Designing a minibinder against a bacterial methylated-DNA--protein-cysteine methyltransferase

The surface that the binder covers on this DNA repair protein is made of helices and the loops beside them. It mixes phenylalanines and small residues with charged side chains. The binder is a 63-residue helical protein. All structures and binding changes described here come from computer predictions, with nothing measured in the lab.

Target sequence: MQSALEPHIAVRRRNPGTKGGHHSRCLRPLETPLGAMLAGASDEGLGLLAFADQPNLESLLARLARDMGGGFERGDHPILDQLQIELEEYFNGPRKAFEVPLQLRGSDFQRAVWHGLAEIPWGQTESYGALAARVGFPGASRAVGSANGDNRLAIVLPCHRVLRADGGLSGYAGGVWRKRRLLELEQDRA

Starting binder sequence: MTAEEIFNIMFDLLEEKNIHDSYIQAKVLIALNRLMKKYNLEKLSEEEISKIIEAIIEEVLSQ

This is the structural model for those sequences.
């Protein structure tokens, strides 16, 4: 039986025989001012936050499932409850940094870049080249852009804060319009 | 050659060889970065750089 709300969103039905262990991976949709997102977490942390309409969503989910040793199943998790509160505070109020625990799975280079993203302060930006140099790979701006495109945690890992040296937005997995809106939000309250 | 041009050659070679796996790409990138820190590769020709990167790719794939 299909959900009447989102027929094109494929979330696996919860298996009646599946029991939550301390490594259960739970997925649920979240609504935001920038549209619907899919959020996934386990006891180890938030592992997925992506826009439901982004073009690379299925490939992202497949790579993430491989990296985590299994997929997410529809369900709730306290970390997702925490994320929902923090996102609400980010969009509507004072929150400038996220405290939700993170579970980052990826290549050594991806993780180096993603950790570097987390250090870009709210309301500030950094060029692809500057980020590449700062994470130990001076000159690897194109590779940094690729790692940004594979960001598993949109907004929370702030790849929207990375710009071309000339200030151009380049790309964003959730669409350049969202990148612009996030930057505007962070500058209006800077 | 600049460091950026060297990494762009690496990226182009990975694409030509249909190497899309991010873990393989990262091993190649990290190995190239280590050589660039240890040696002055920026004085080499594009052909010499391409040969070095192809050797790194072959080494990584043999693992």
């Amino acid at each position: 039986m299909q959900s009447a709300l989102e027929p094109h969103i494929a979330v696996r039905r919860r298996n009646p025989g599946t029991k939550g262990g301390h490594h259960s991976r739970c997925l649920r949709p979240l609504e935001t001012p920038l549209g619907a997102m899919l959020a996934g977490a386990s006891d180890e942390g938030l592992g997925l936050l992506a826009f439901a309409d982004q073009p690379n969503l299925e490939s992202l989910l497949a790579r993430l499932a491989r990296d985590m040793g299994g997929g997410f199943e529809r369900g709730d998790h306290p970390i997702l409850d925490q994320l929902q509160i923090e996102l609400e505070e980010y969009f509507n109020g004072p929150r400038k940094a996220f405290e939700v625990p993170l579970q980052l799975r990826g290549s050594d280079f991806q993780r180096a870049v993603w950790h570097g993203l987390a250090e870009i302060p709210w309301g500030q930006t950094e060029s692809y080249g500057a980020l590449a140099a700062r994470v130990g790979f001076p000159g690897a701006s194109r590779a940094v852009g690729s790692a940004n495109g594979d960001n598993r945690l949109a907004i929370v890992l702030p790849c929207h804060r990375v710009l071309r040296a000339d200030g151009g937005l380049s790309g964003y997995a959730g669409g350049v319009w969202r990148k612009r809106r996030l930057l505007e939000l962070e500058q209006d309250r800077a | 050659m600049t460091a950026e041009e060297i990494f762009n050659i690496m990226f182009d070679l990975l694409e030509e060889k249909n190497i899309h796996d991010s873990y393989i790409q990262a091993k190649v990138l990290i190995a190239l970065n280590r050589l660039m820190k240890k040696y002055n590769l920026e004085k080499l020709s594009e052909e010499e750089i391409s040969k070095i990167i192809e050797a790194i790719i072959e080494e990584v794939l043999s693992q």

At the start, the binder's first helix lays Glu4, Phe7 and Phe11 along the target's Gly139, Ala140 and Arg142, while Asp12 forms a salt bridge with that arginine. From the second helix, Leu29, Ile30 and Asn33 meet the target's Phe137, and Tyr23 reaches the target's Asp67, Gly106 and Ser107. Each swap is made on the working design, meaning the best one so far, and judged against it.

The binder's Phe11, in the first helix, rests against the target's Arg142. What happens when F11G takes its side chain away? Predicted affinity decreases. Gly11 keeps no steady contact with the target, and the binder settles in a different pose. The position probably needs a side chain to hold this helix in place, and glycine also tends to make helices less stable. The starting sequence remains the working design.

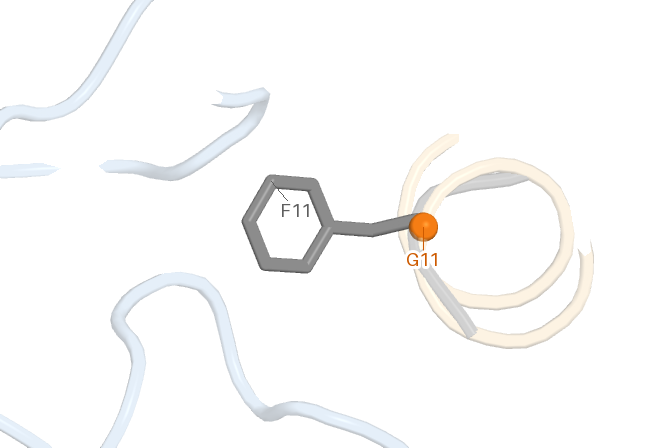
F11G with the old binder laid onto the new pose, in the close-up colours of gray for the old side chain, orange for the new and blue for target residues, though none is near enough to be drawn here. The close-ups each come from a single predicted structure, whose polar contacts are dashed; a bond that most other predictions lack is treated as absent in the text.

In the binder's second helix, Ala26 only grazes the target's Ser107 and Phe109. Does A26G, which removes a single methyl group, make a difference? It is predicted to improve binding greatly. Gly26 grazes the same residues, but contacts change elsewhere. The binder's Glu15 gains a salt bridge with the target's Arg142, and its Asp21 lies against the target's Arg63 and pairs with its charge. The binder's Tyr23 and Asn33 give up hydrogen bonds to Asp67 and the Gly136 backbone, respectively. Losing the methyl may let the helix settle differently, bringing acidic side chains within reach of the arginines. A26G is carried forward in the working design.

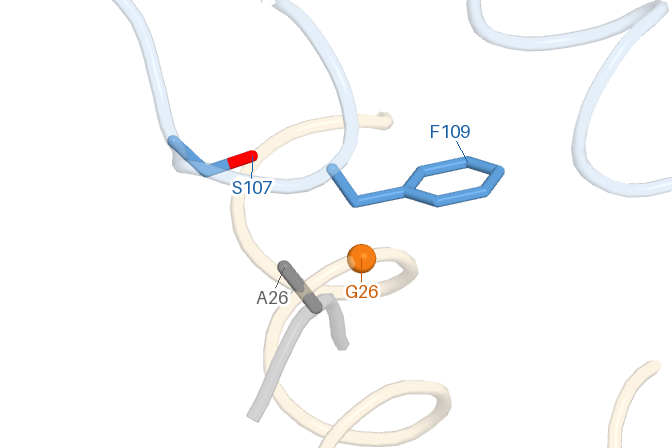
A26G beside the target's Ser107 and Phe109.

Asp21 sits in the binder loop just before the second helix. It forms salt bridges with the target's Arg63 and Arg66, but also lies near the like charge of the target's Asp150. How does the neutral ring of D21Y fare there? Predicted affinity decreases sharply. Tyr21 leans on Arg66 but cannot form the salt bridges. The binder also loses the Glu15 bridge to Arg142 and the Ser22 hydrogen bond to Gln110, and new hydrogen bonds to the target's backbone do not compensate. Pairing with the arginines appears to outweigh any repulsion from Asp150, and Asp21 stays.

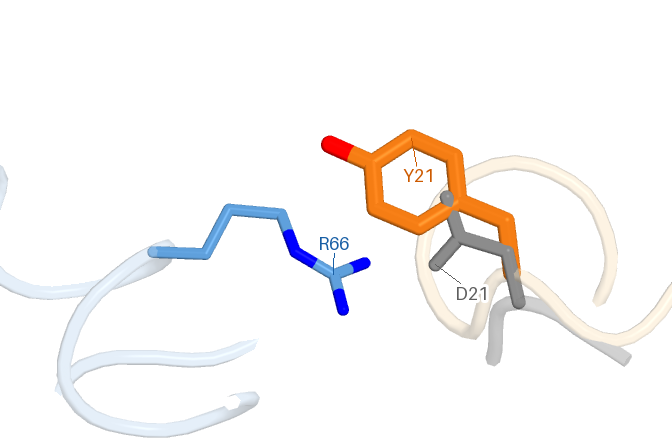
D21Y and the target's Arg66, with the old binder laid onto the new pose.

Asn8, in the binder's first helix, makes only glancing contact with the target's Arg142. What comes of giving it a negative charge through N8D? Predicted affinity is essentially unchanged. Asp8 does form a salt bridge with Arg142, but the binder's Asp12 and Glu15 already pair with that arginine, so another acid may have little to add. The swap is not kept.

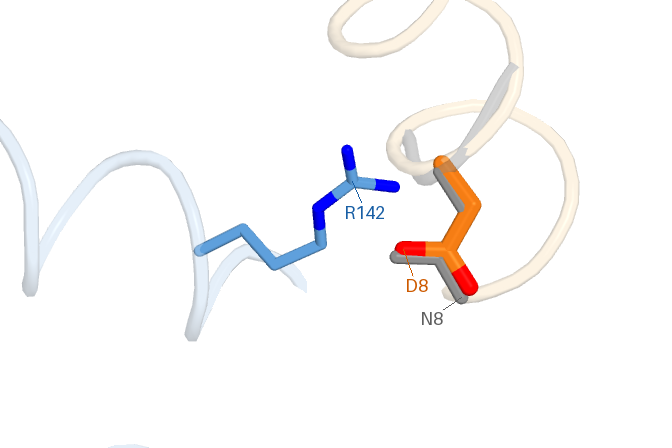
N8D next to the target's Arg142.

Near the start of the same helix, the binder's Ala3 brushes the target's Pro138. Does the hydroxyl added by A3S matter? It is expected neither to help nor to hurt. Ser3 brushes the proline just as lightly, while the binder's Ile30 slips out of contact with the target's Asp108. Position 3 seems too peripheral for so small a change to register, and the working design keeps its alanine.

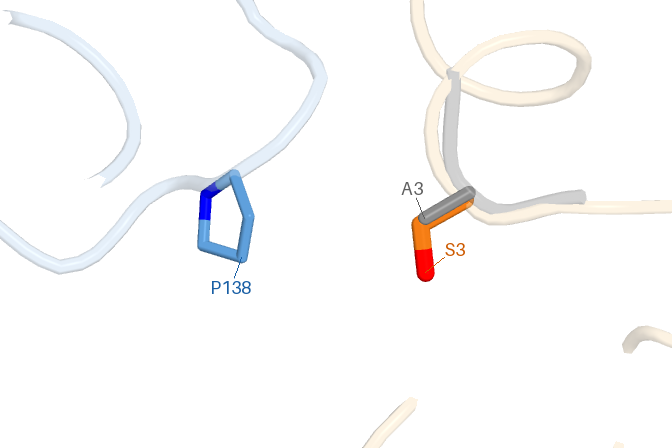
A3S next to the target's Pro138.

The binder's Asn33, in the second helix, lies against the target's Phe137. What follows when N33Y offers that ring an aromatic partner? The swap is predicted to impair binding. Tyr33 keeps the Phe137 contact and adds a hydrogen bond to the target's Gly136 backbone, while Ile30 loses touch with Asp108. These contacts do not readily explain the decline, though the larger side chain may nudge the helix out of its preferred position. Asn33 is retained.

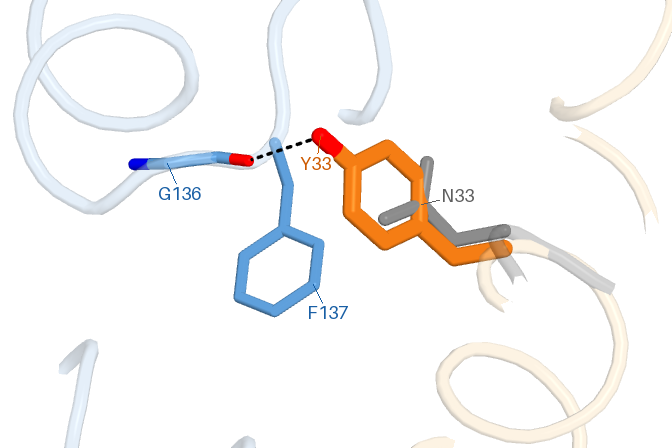
N33Y with the target's Gly136 and Phe137.

Early in the second helix, the binder's Tyr23 spreads across the target's Arg66, Gly106, Ser107 and Gln110. How does the design respond to Y23L, which puts a branched, nonpolar side chain there? This is expected to hurt binding badly. Leu23 touches only Ser107, and the salt bridges from the binder's Glu15 to Arg142 and from Asp21 to Arg63 disappear. The long, flat tyrosine probably spans this polar patch in a way leucine cannot, steadying the pose on which those bridges depend. Tyr23 stays.

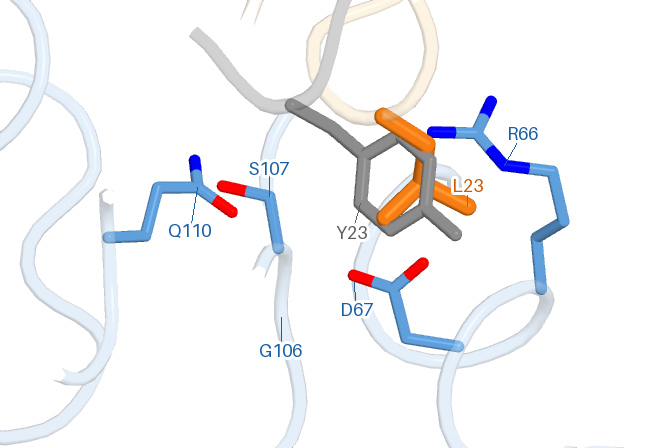
Y23L among the target's Arg66, Asp67, Gly106, Ser107 and Gln110.

Its neighbour in the binder, Ser22, hydrogen-bonds to the target's Gln110 and Asp150 and nestles against Ser146 and Ala147. What does an acid do here, in S22D? Predicted affinity stays about level. Asp22 keeps a hydrogen bond to Gln110 and gains a salt bridge with the target's Arg66, but now sits near Asp150 with a matching charge. Elsewhere, the binder's Tyr23 and Asn33 gain hydrogen bonds while the Glu15 salt bridge is lost. The gains and losses seem to cancel, so the working design is unchanged.

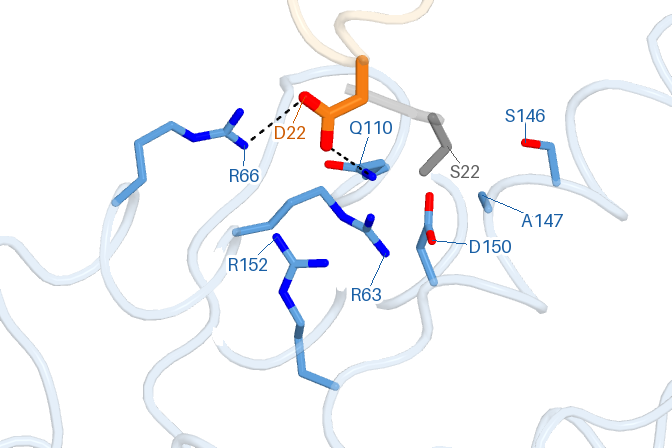
S22D with the target's Arg63, Arg66, Gln110, Ser146, Ala147, Asp150 and Arg152.

Midway along the second helix, the binder's Ile30 contacts the target's Asp108, Phe109 and Phe137. With both an acid and aromatic rings nearby, what is the effect of I30K? Predicted affinity decreases. Lys30 forms a salt bridge with Asp108 but leaves both phenylalanines. A surface charge pair, which must compete with water, is probably worth less than covering those rings with a nonpolar side chain. Ile30 is kept.

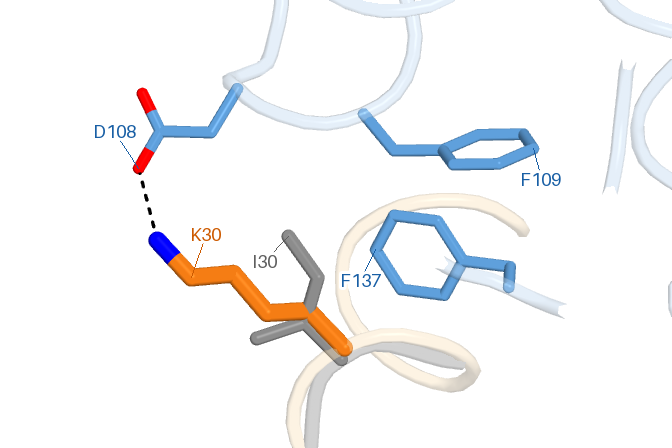
I30K with the target's Asp108, Phe109 and Phe137.

In the working design, the binder's Phe11 lies against the target's Arg142, Ala143 and Ser146. What happens when F11Y adds a hydroxyl to the ring? The swap is predicted to impair binding severely. Tyr11 touches the same residues, but the binder's Ser22 loses its backbone hydrogen bond and packing with Asp150, and Ile30 parts from Asp108. The site may lack room for a longer, rigid side chain with a polar tip, forcing the second helix to shift. The swap is dropped.

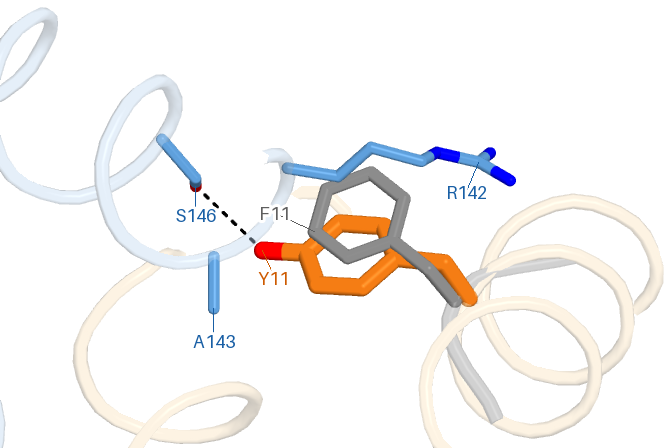
F11Y against the target's Arg142, Ala143 and Ser146.

How about F11W, which offers the same Arg142, Ala143 and Ser146 a double ring in place of phenylalanine? It is expected to hurt binding, though less than tyrosine does. Trp11 keeps those contacts, and the binder's Ser22 again loses the same interactions with Asp150. Crowding is a plausible cause, but size alone cannot explain why tyrosine fares worse, so shape or the hydroxyl may also matter. The working design stays as it is.

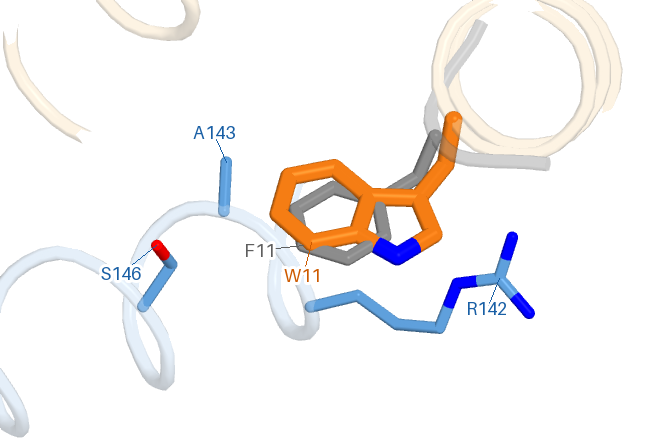
F11W against the target's Arg142, Ala143 and Ser146.

And what of F11M, which replaces the ring lying on those target residues with a flexible, unbranched chain? Predicted affinity increases. Met11 stays against Arg142 and Ala143 and lets go of Ser146, with no other contacts changing. Taken with the glycine, tyrosine and tryptophan designs, this suggests that the site needs filling but is best suited to a nonpolar side chain that can bend to fit. F11M joins A26G in the working design.

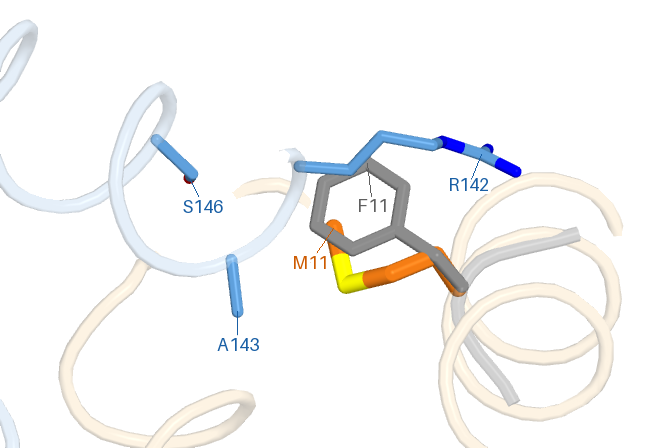
F11M with the target's Arg142, Ala143 and Ser146.

The binder's Ser22 still hydrogen-bonds to the target's Gln110 and Asp150. What does S22E do, with an acid that reaches farther than aspartate? Predicted affinity hardly moves. Glu22 forms salt bridges with the target's Arg63, Arg66 and Arg152, but gives up the serine's hydrogen bonds and approaches the like charge of Asp67. The binder's Asp21 also loses its bridge to Arg63, so the new acid seems partly to take over its neighbour's role. Ser22 remains.

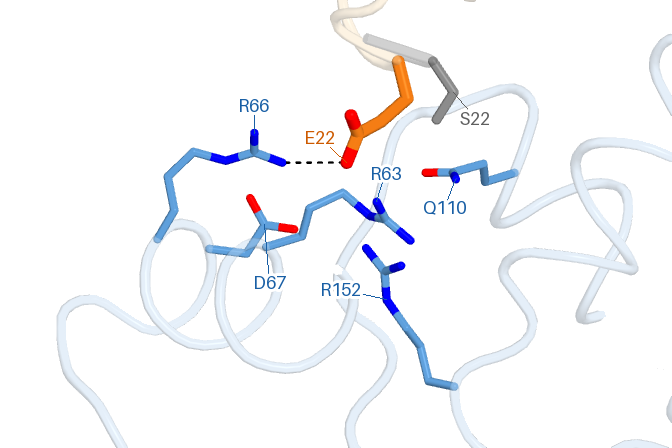
S22E with the target's Arg63, Arg66, Asp67, Gln110 and Arg152, the old binder laid onto the new pose.

Back in the first helix, the binder's Glu4 rests on the target's Gly139. Does shortening it through E4D change anything? No real effect on binding is predicted. Asp4 rests on the same glycine, and the other contacts hold. Side-chain length apparently matters little at this edge, and the swap is left out.

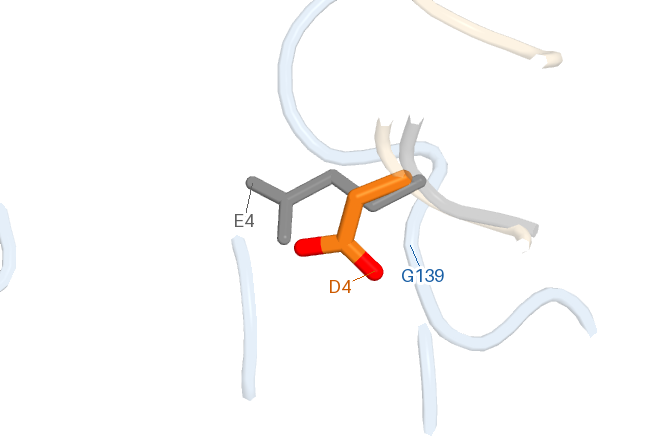
E4D beside the target's Gly139.

What if the binder's Ser22, tucked among the target's Gln110, Ser146, Ala147 and Asp150, becomes a longer but uncharged residue through S22Q? Binding is expected to remain much the same. Gln22 lies against Gln110 and hydrogen-bonds to the target's Asp67 instead. The binder's Tyr23 and Asn33 gain hydrogen bonds, while Glu15 loses its salt bridge. As with both acids, one set of polar contacts seems to be traded for another of similar worth, and serine is kept.

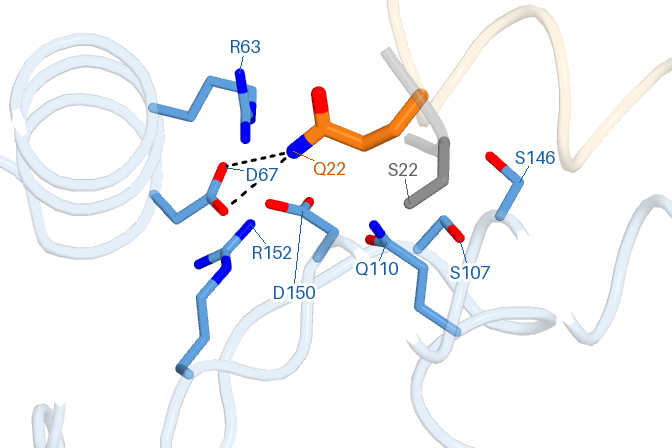
S22Q with the target's Arg63, Asp67, Ser107, Gln110, Ser146, Asp150 and Arg152.

The best design overall carries A26G and F11M. Its predicted affinity is far higher than that of the starting binder, and its interface is modelled with confidence.

Final binder sequence: MTAEEIFNIMMDLLEEKNIHDSYIQGKVLIALNRLMKKYNLEKLSEEEISKIIEAIIEEVLSQ

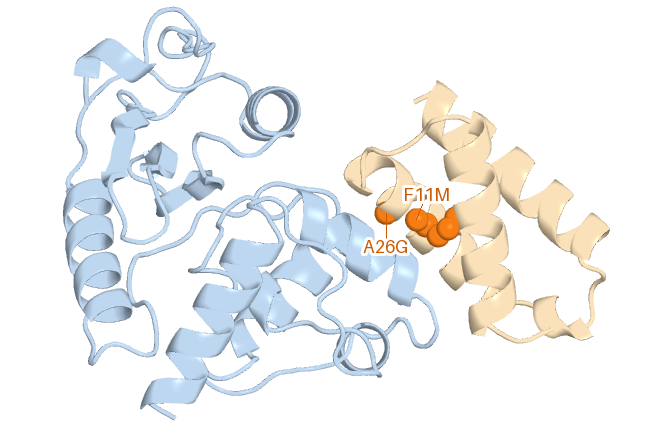
The whole final complex, with the target in pale blue, the binder in pale orange and the positions changed from the start, Met11 and Gly26, as orange spheres.

For this target, the predictions favor glycine at binder position 26, facing the target's Ser107 and Phe109, and a flexible methionine at position 11, against Arg142 and Ala143. They favor an acid at position 21 for the target's Arg63 and Arg66, with the broad ring of Tyr23 close by. The binder's Leu29 and Ile30 give nonpolar cover to Phe109 and Phe137, and its Asp12 and Glu15 supply the charge that pairs with Arg142.

Positions 3, 4 and 8 accept the conservative swaps tried, and position 22 accepts several polar side chains, all without predicted gain. The predictions argue against glycine or a larger aromatic at 11, tyrosine at 21 or 33, leucine at 23 and lysine at 30. A new salt bridge or hydrogen bond alone is a poor guide here, since the predictions favor side chains that fit their own site while preserving the contacts around them.